User: The target is the TVG0468499 protein from Thermoplasma: MAEYKCYVCEKPVKTGEKFTFTKKGSVHYDCFIADKRNKLGEEKLENLRVLSILLDSNLQNLVNVLGVPADSPELAEIKRQNIQSIEKMAGDITRKIEEL

The starting minibinder is: MTREELLNLTPEEWDRLAERHPGDAGIDVNDLMPLAPELALREGADLFLEFVGRVAFHRARRYYSAETAAHMARQAVIGANYIIEDARREAQ

Folding the sequences together gives this model.
């Protein structure tokens, strides 16, 4: 019935958008970073800036790779392994941002 | 299903929920993710992660391809697992 809902803006999280998950649920990338920035002291803002760039790049790569056709079983397996590696890294960076 | 009902499920009850199509119960991933810290030290955390995956997949599959839905489900499970790991480390 309902799509995934961003816990910051309460609008849908859709395929092709950059998003992640925290203990509050699903969230758009931009919403996650803006919400975190509003809650951090100035001594942590440089760390957030770097981690946000890494997360942004990682999530964009994920969107790009998901769109790649892979017509053979061998190529499909390579694609699957790549997606899983990117997913794990996005999760790790998300956690590091939450810990700030 | 209420937050308190979910928190009180036995591991066997979690196993039964993981086998069903939980989207029929109206459960949303945003309802489940906050439970992860509270379940981290209980039996059934692994079954909870499987249930998160099934809920996330079922919701996404209504709108997206199986491949995209599986991706979205894996992201939710990865997030929930990190939350559980953090809670377990804090408890040491």
């Amino acid at each position: 019935m309902a799509e995934y809902k961003c816990y910051v803006c309460e609008k849908p999280v859709k395929t092709g958008e950059k998003f992640t998950f925290t203990k509050k649920g699903s969230v758009h990338y931009d919403c996650f970073i803006a919400d975190k920035r509003n809650k951090l002291g100035e001594e942590k803002l440089e760390n957030l800036r770097v981690l946000s760039i890494l997360l942004d790049s990682n999530l964009q790569n994920l969107v790009n790779v998901l769109g790649v056709p892979a017509d053979s079983p061998e190529l499909a397996e390579i694609k699957r392994q790549n997606i899983q590696s990117i997913e794990k890294m996005a999760g790790d960076i998300t956690r590091k941002i939450e810990e700030l | 299903m209420t937050r308190e009902e979910l928190l009180n499920l036995t591991p066997e009850e979690w196993d039964r929920l993981a086998e069903r199509h939980p989207g029929d119960a109206g459960i949303d991933v945003n309802d489940l993710m906050p439970l992860a810290p509270e379940l981290a030290l209980r039996e059934g955390a692994d079954l909870f992660l499987e249930f998160v995956g099934r809920v996330a997949f079922h919701r996404a599959r209504r709108y997206y391809s199986a491949e995209t839905a599986a991706h979205m489900a894996r992201q939710a499970v990865i997030g929930a697992n990190y939350i559980i790991e953090d809670a377990r480390r804090e408890a040491q």

Reply: Every structure and binding effect discussed here is computed rather than measured.

User: The binder's loop residue Y64 touches target K14 and T15, hydrogen-bonding to the latter's backbone. Would binding be better or worse after Y64H?

Reply: Far better, by prediction, so this design becomes the reference. H64 touches and hydrogen-bonds to target T15, while binder L7 gains a backbone hydrogen bond to target Q84 and binder V29 reaches target Y4. The smaller ring may let the binder settle more snugly.

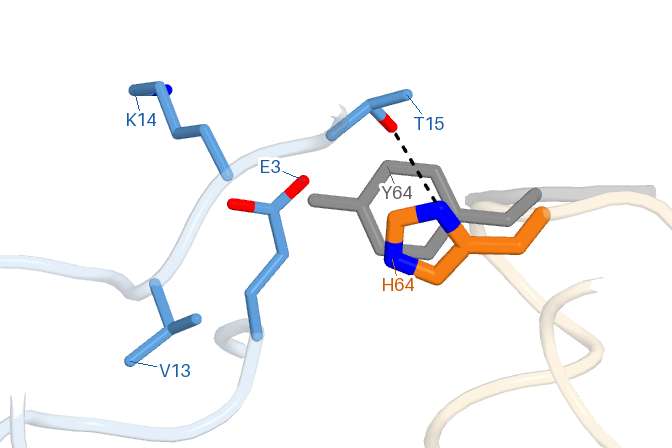
Y64H beside target E3, V13, K14 and T15, with the old side chain gray, the new one orange and target residues blue. Each close-up shows one of several predicted models, with close polar atoms joined by dashes; the discussion ignores those that don't recur across predictions.

User: Loop residue A25 has no steady target contact, and E67 in helix 5 forms a salt bridge with target K79. Does A25S/E67R hold on as well as the reference?

Reply: No, it is predicted to hold far less well, and no reliable bound arrangement emerges. Reversing the charge facing target K79 is the likely cause, though the substitutions are not separated.

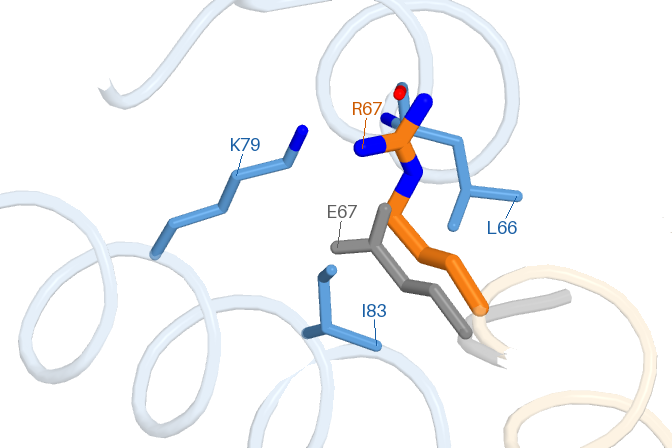
E67R with target L66, K79 and I83.

User: Y63 in helix 4 touches target M1, A2 and E3; H71 in helix 5 touches target F19, L62, L66 and E87. True or false: Y63E/H71S strengthens binding.

Reply: True, predicted binding improves, and both substitutions carry forward. S71 keeps the contact with target L66 and a hydrogen bond to E87, while E63 sits near the like-charged target E3. Reduced crowding may outweigh that repulsion, but neither substitution can take sole credit.

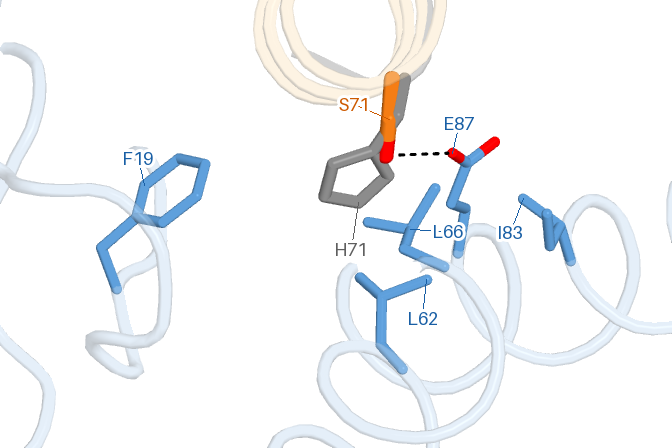
H71S among target F19, L62, L66, I83 and E87.

User: In helix 5, R74 and E85 form salt bridges with target E87 and R95, respectively. Does R74H/E85F weaken or strengthen the grip?

Reply: It greatly weakens the modelled grip. Neither new residue makes steady contact, and the binder sits differently, suggesting that one or both bridges help position it.

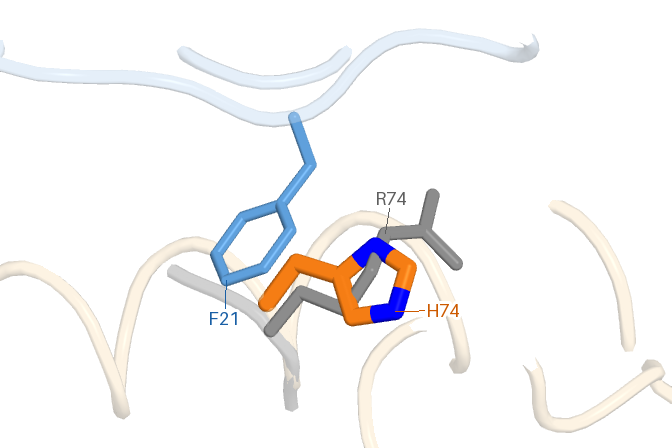
R74H with target F21, the old binder laid onto the new pose.

User: In helix 3, V29 touches target Y4 and F21, and M33 touches target F21, K23 and G25. If V29E/M33S were made, would it lose grip?

Reply: Yes, its grip is expected to loosen sharply. E29 touches only target F21, and S33 merely grazes target K23, K24 and G25. Adding charge and removing methionine probably spoils the nonpolar cover over that aromatic ring.

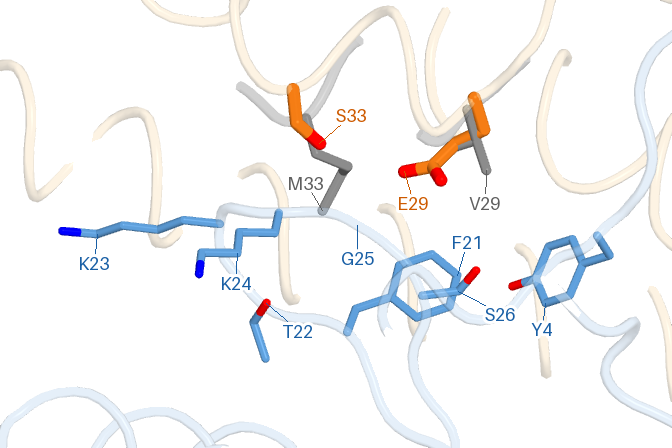
V29E/M33S around target Y4, F21, K23 and G25.

User: Y82 in helix 5 lies against target G91, D92 and R95. Would the binder bind better or worse after Y82Q?

Reply: Much worse, the prediction says. Q82 still touches target G91 and R95 and hydrogen-bonds to D92, but binder N8 loses its hydrogen bonds to target R80 and Q84. A flat ring probably covers the surface around glycine better than a flexible amide.

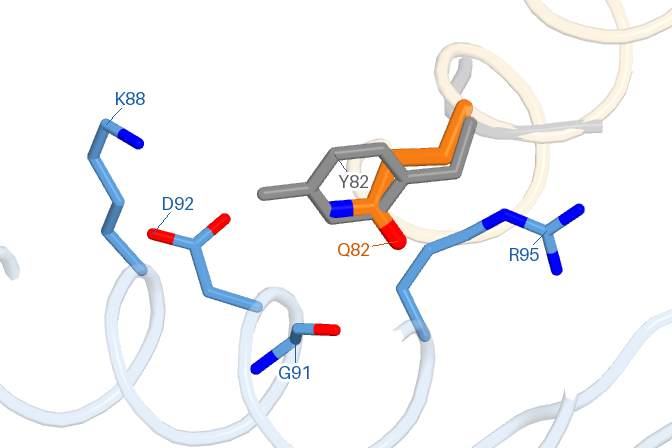
Y82Q against target K88, G91, D92 and R95.

User: H64 touches and hydrogen-bonds to target T15. Does the H64T variant hold on as well as before?

Reply: No, its computed hold is far weaker. T64 keeps both interactions, so the local contacts do not explain the drop. Elsewhere, binder N8 again loses its hydrogen bonds.

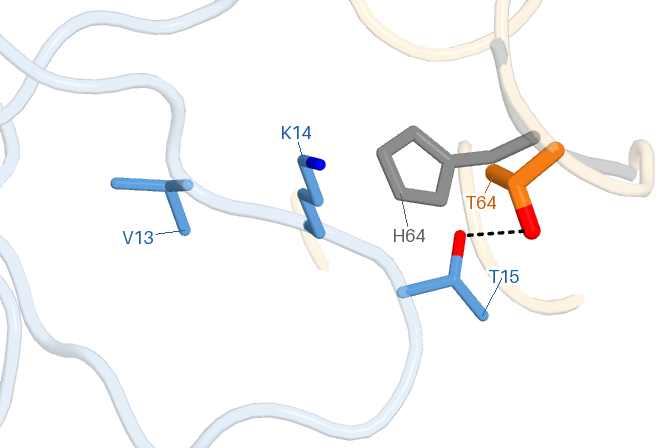
H64T beside target V13, K14 and T15.

User: H64 meets target T15, and R74 pairs with target E87. True or false: H64W/R74K strengthens binding.

Reply: False; predicted binding gets much weaker. W64 spreads over target V13, K14 and T15, but K74 touches target E87 without a salt bridge. The missing bridge, the bulkier ring or both could be responsible.

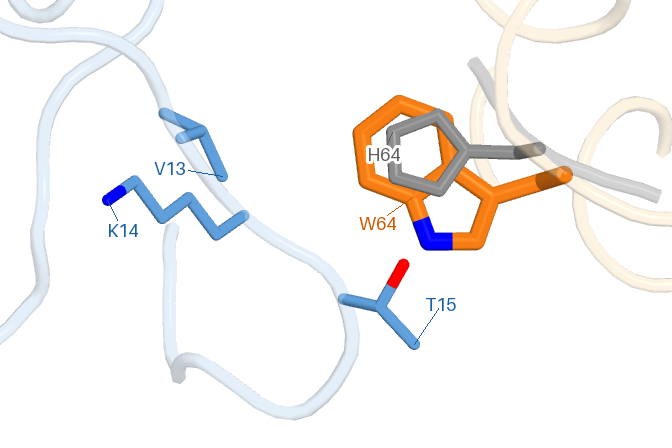
H64W beside target V13, K14 and T15.

User: V29 rests against target Y4 and F21. Can you tell me whether V29F weakens or strengthens the grip?

Reply: It weakens it greatly in the model. F29 keeps target F21 but loses Y4, and binder M33 also comes off target F21. Phenylalanine seems too bulky here, despite being nonpolar.

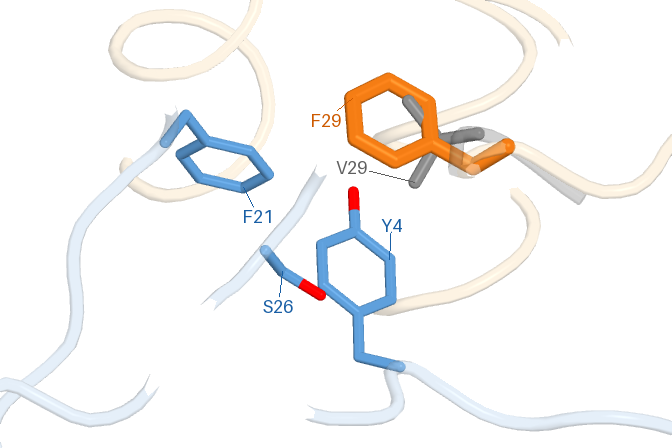
V29F with target Y4, F21 and S26.

User: In helix 5, R74 bridges to target E87 and I83 touches target K23. If R74M/I83V were made, would it lose grip?

Reply: Yes, a large loss is predicted. M74 and V83 touch the same partners, but uncharged methionine cannot form the salt bridge. That probably matters, although the shorter valine may contribute.

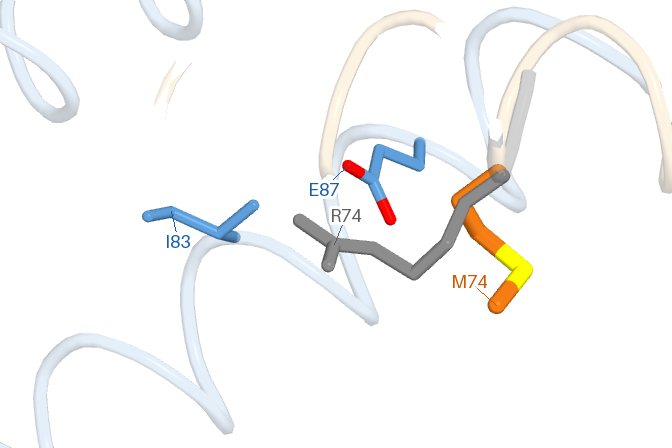
R74M near the target's I83 and E87.

User: N8 in helix 1 hydrogen-bonds to target R80 and Q84; Q75 in helix 5 touches target F19, F21 and E87. Would binding be better or worse after N8T/Q75V?

Reply: Far worse, as computed. T8 has no lasting contact, and V75 loses target F19. Both replacements may lack the necessary reach.

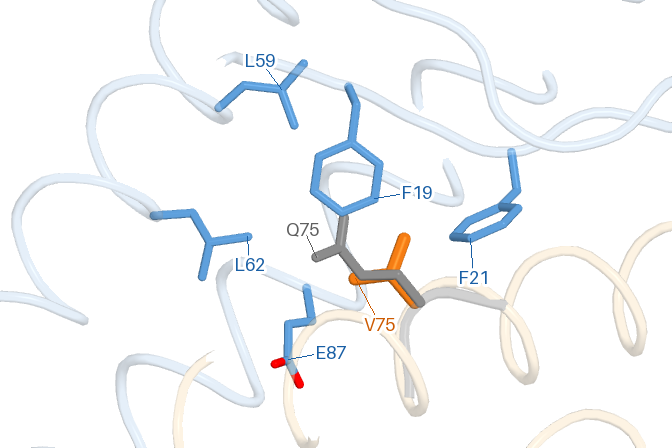
Q75V among target F19, F21, L59, L62 and E87.

User: R59 in helix 4 touches target A2, E3 and Y4; R89 in helix 5 lies near the like-charged target R95. Does R59Q/R89N still hold on as well?

Reply: Yes, and it is predicted to hold better, making this design the reference. Q59 keeps a hydrogen bond to the backbone of target E3 and contact with Y4, while N89 only brushes target R95. Relief of repulsion is plausible, though neither substitution is tested alone.

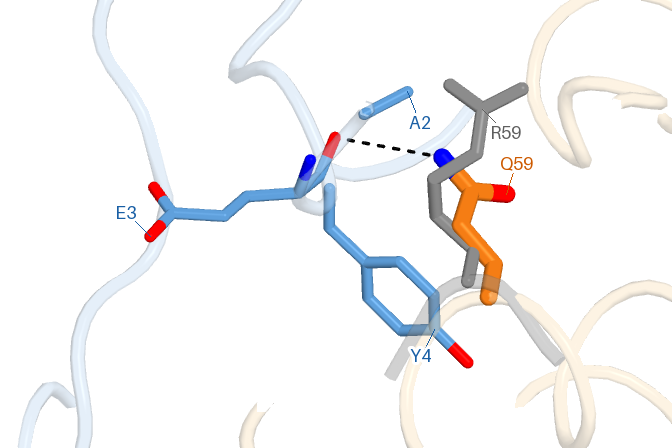
R59Q beside target A2, E3 and Y4.

User: L7 in helix 1 grazes target Q84, and A76 in helix 5 touches target F21. True or false: L7N/A76L strengthens binding.

Reply: False; modelled binding becomes far weaker. N7 still grazes target Q84. L76 touches target F21, but binder V29 and M33 both lose that ring, so leucine may be crowding them out.

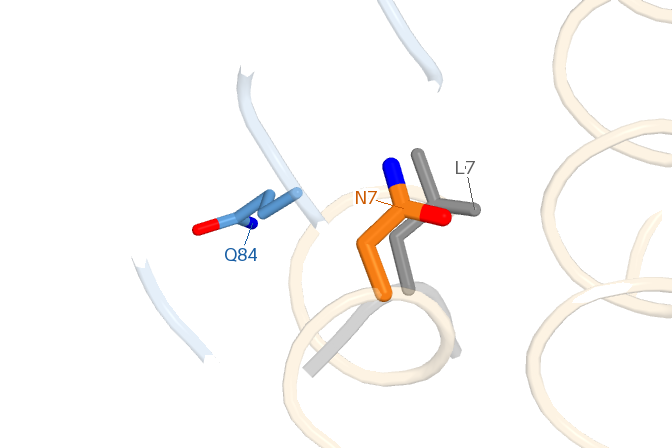
L7N near target Q84.

User: M33 touches target F21, K23 and G25; S71 meets target L66 and E87. Does M33Y/S71H weaken or strengthen the grip?

Reply: It is expected to weaken it greatly. Y33 keeps the same partners and H71 adds target L62, but binder Y82 loses target D92. The larger side chains may disturb how the binder seats.

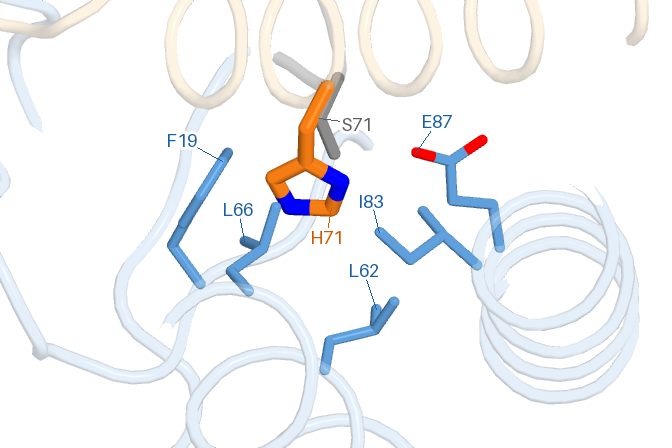
S71H among target F19, L62, L66, I83 and E87.

User: D15 in helix 2 and L47 in helix 4 make no steady target contact. Would a D15E/L47K variant lose grip?

Reply: No, its predicted grip stays about the same, probably because neither new residue engages the target either. The reference is unchanged.

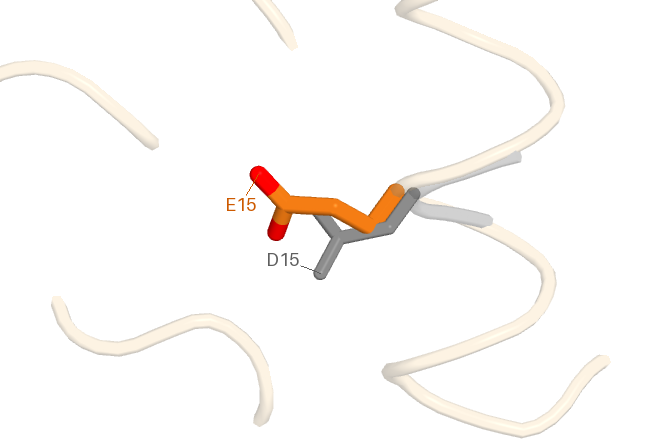
D15E, with no target residue close enough to draw.

User: R74 lies against target E87 and forms a salt bridge with it. Would binding be better or worse after R74Q?

Reply: Far worse, by prediction. Q74 touches target Q84 and E87 and hydrogen-bonds to the latter, but a neutral amide apparently cannot replace the charge pair.

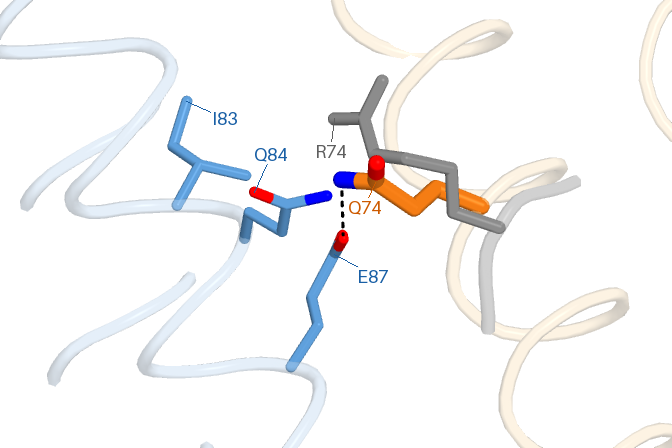
R74Q with target I83, Q84 and E87.

User: Does R74K alone, facing that same target E87, hold on as well as the reference?

Reply: No, its computed hold is weaker, though the drop is smaller than with glutamine. K74 touches target E87 without bridging to it, suggesting that arginine's reach and forked tip matter alongside its charge.

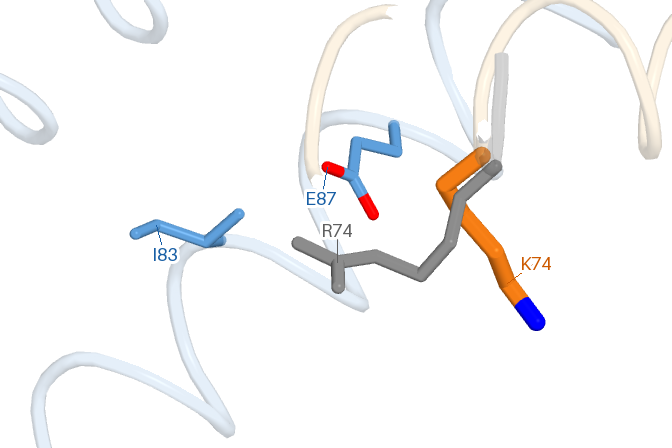
R74K with target I83 and E87.

User: Which design is best overall?

Reply: R59Q/Y63E/Y64H/H71S/R89N, which is predicted to bind far better than the start, with a confidently modelled interface: MTREELLNLTPEEWDRLAERHPGDAGIDVNDLMPLAPELALREGADLFLEFVGRVAFHQARREHSAETAASMARQAVIGANYIIEDARNEAQ

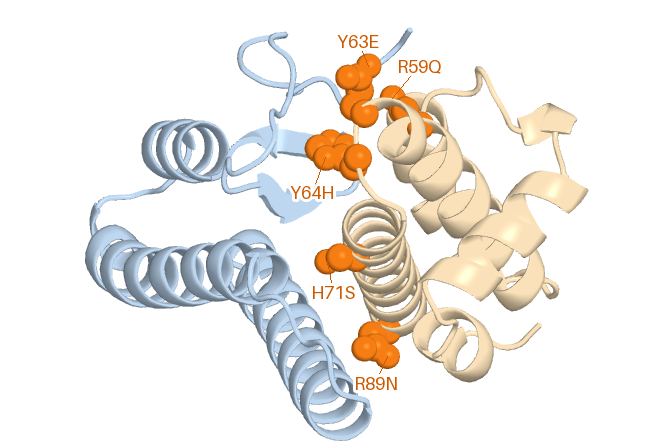
The final complex, with the target pale blue, the binder pale orange and side chains that differ from the start as orange spheres.

User: What does this target want from a binder?

Reply: The predictions favor closely fitted nonpolar side chains around target Y4, F19 and F21, supplied by binder V29, M33, M72 and A76, with Q75 alongside. They favor histidine at binder 64 against target T15, arginine at 74 paired with target E87, and tyrosine at 82 over target G91 and R95.

Paired substitutions suggest, less firmly, an acid at binder 67 facing target K79, a small polar residue at 71, asparagine at 8 and a neutral residue at 89. Binder N30 hydrogen-bonds to target K5 and S26 but, like binder M72, is never varied.

The predictions disfavor extra bulk or charge beside target F21, broken salt bridges along helix 5, and trading the ring at binder 82 for a flexible amide.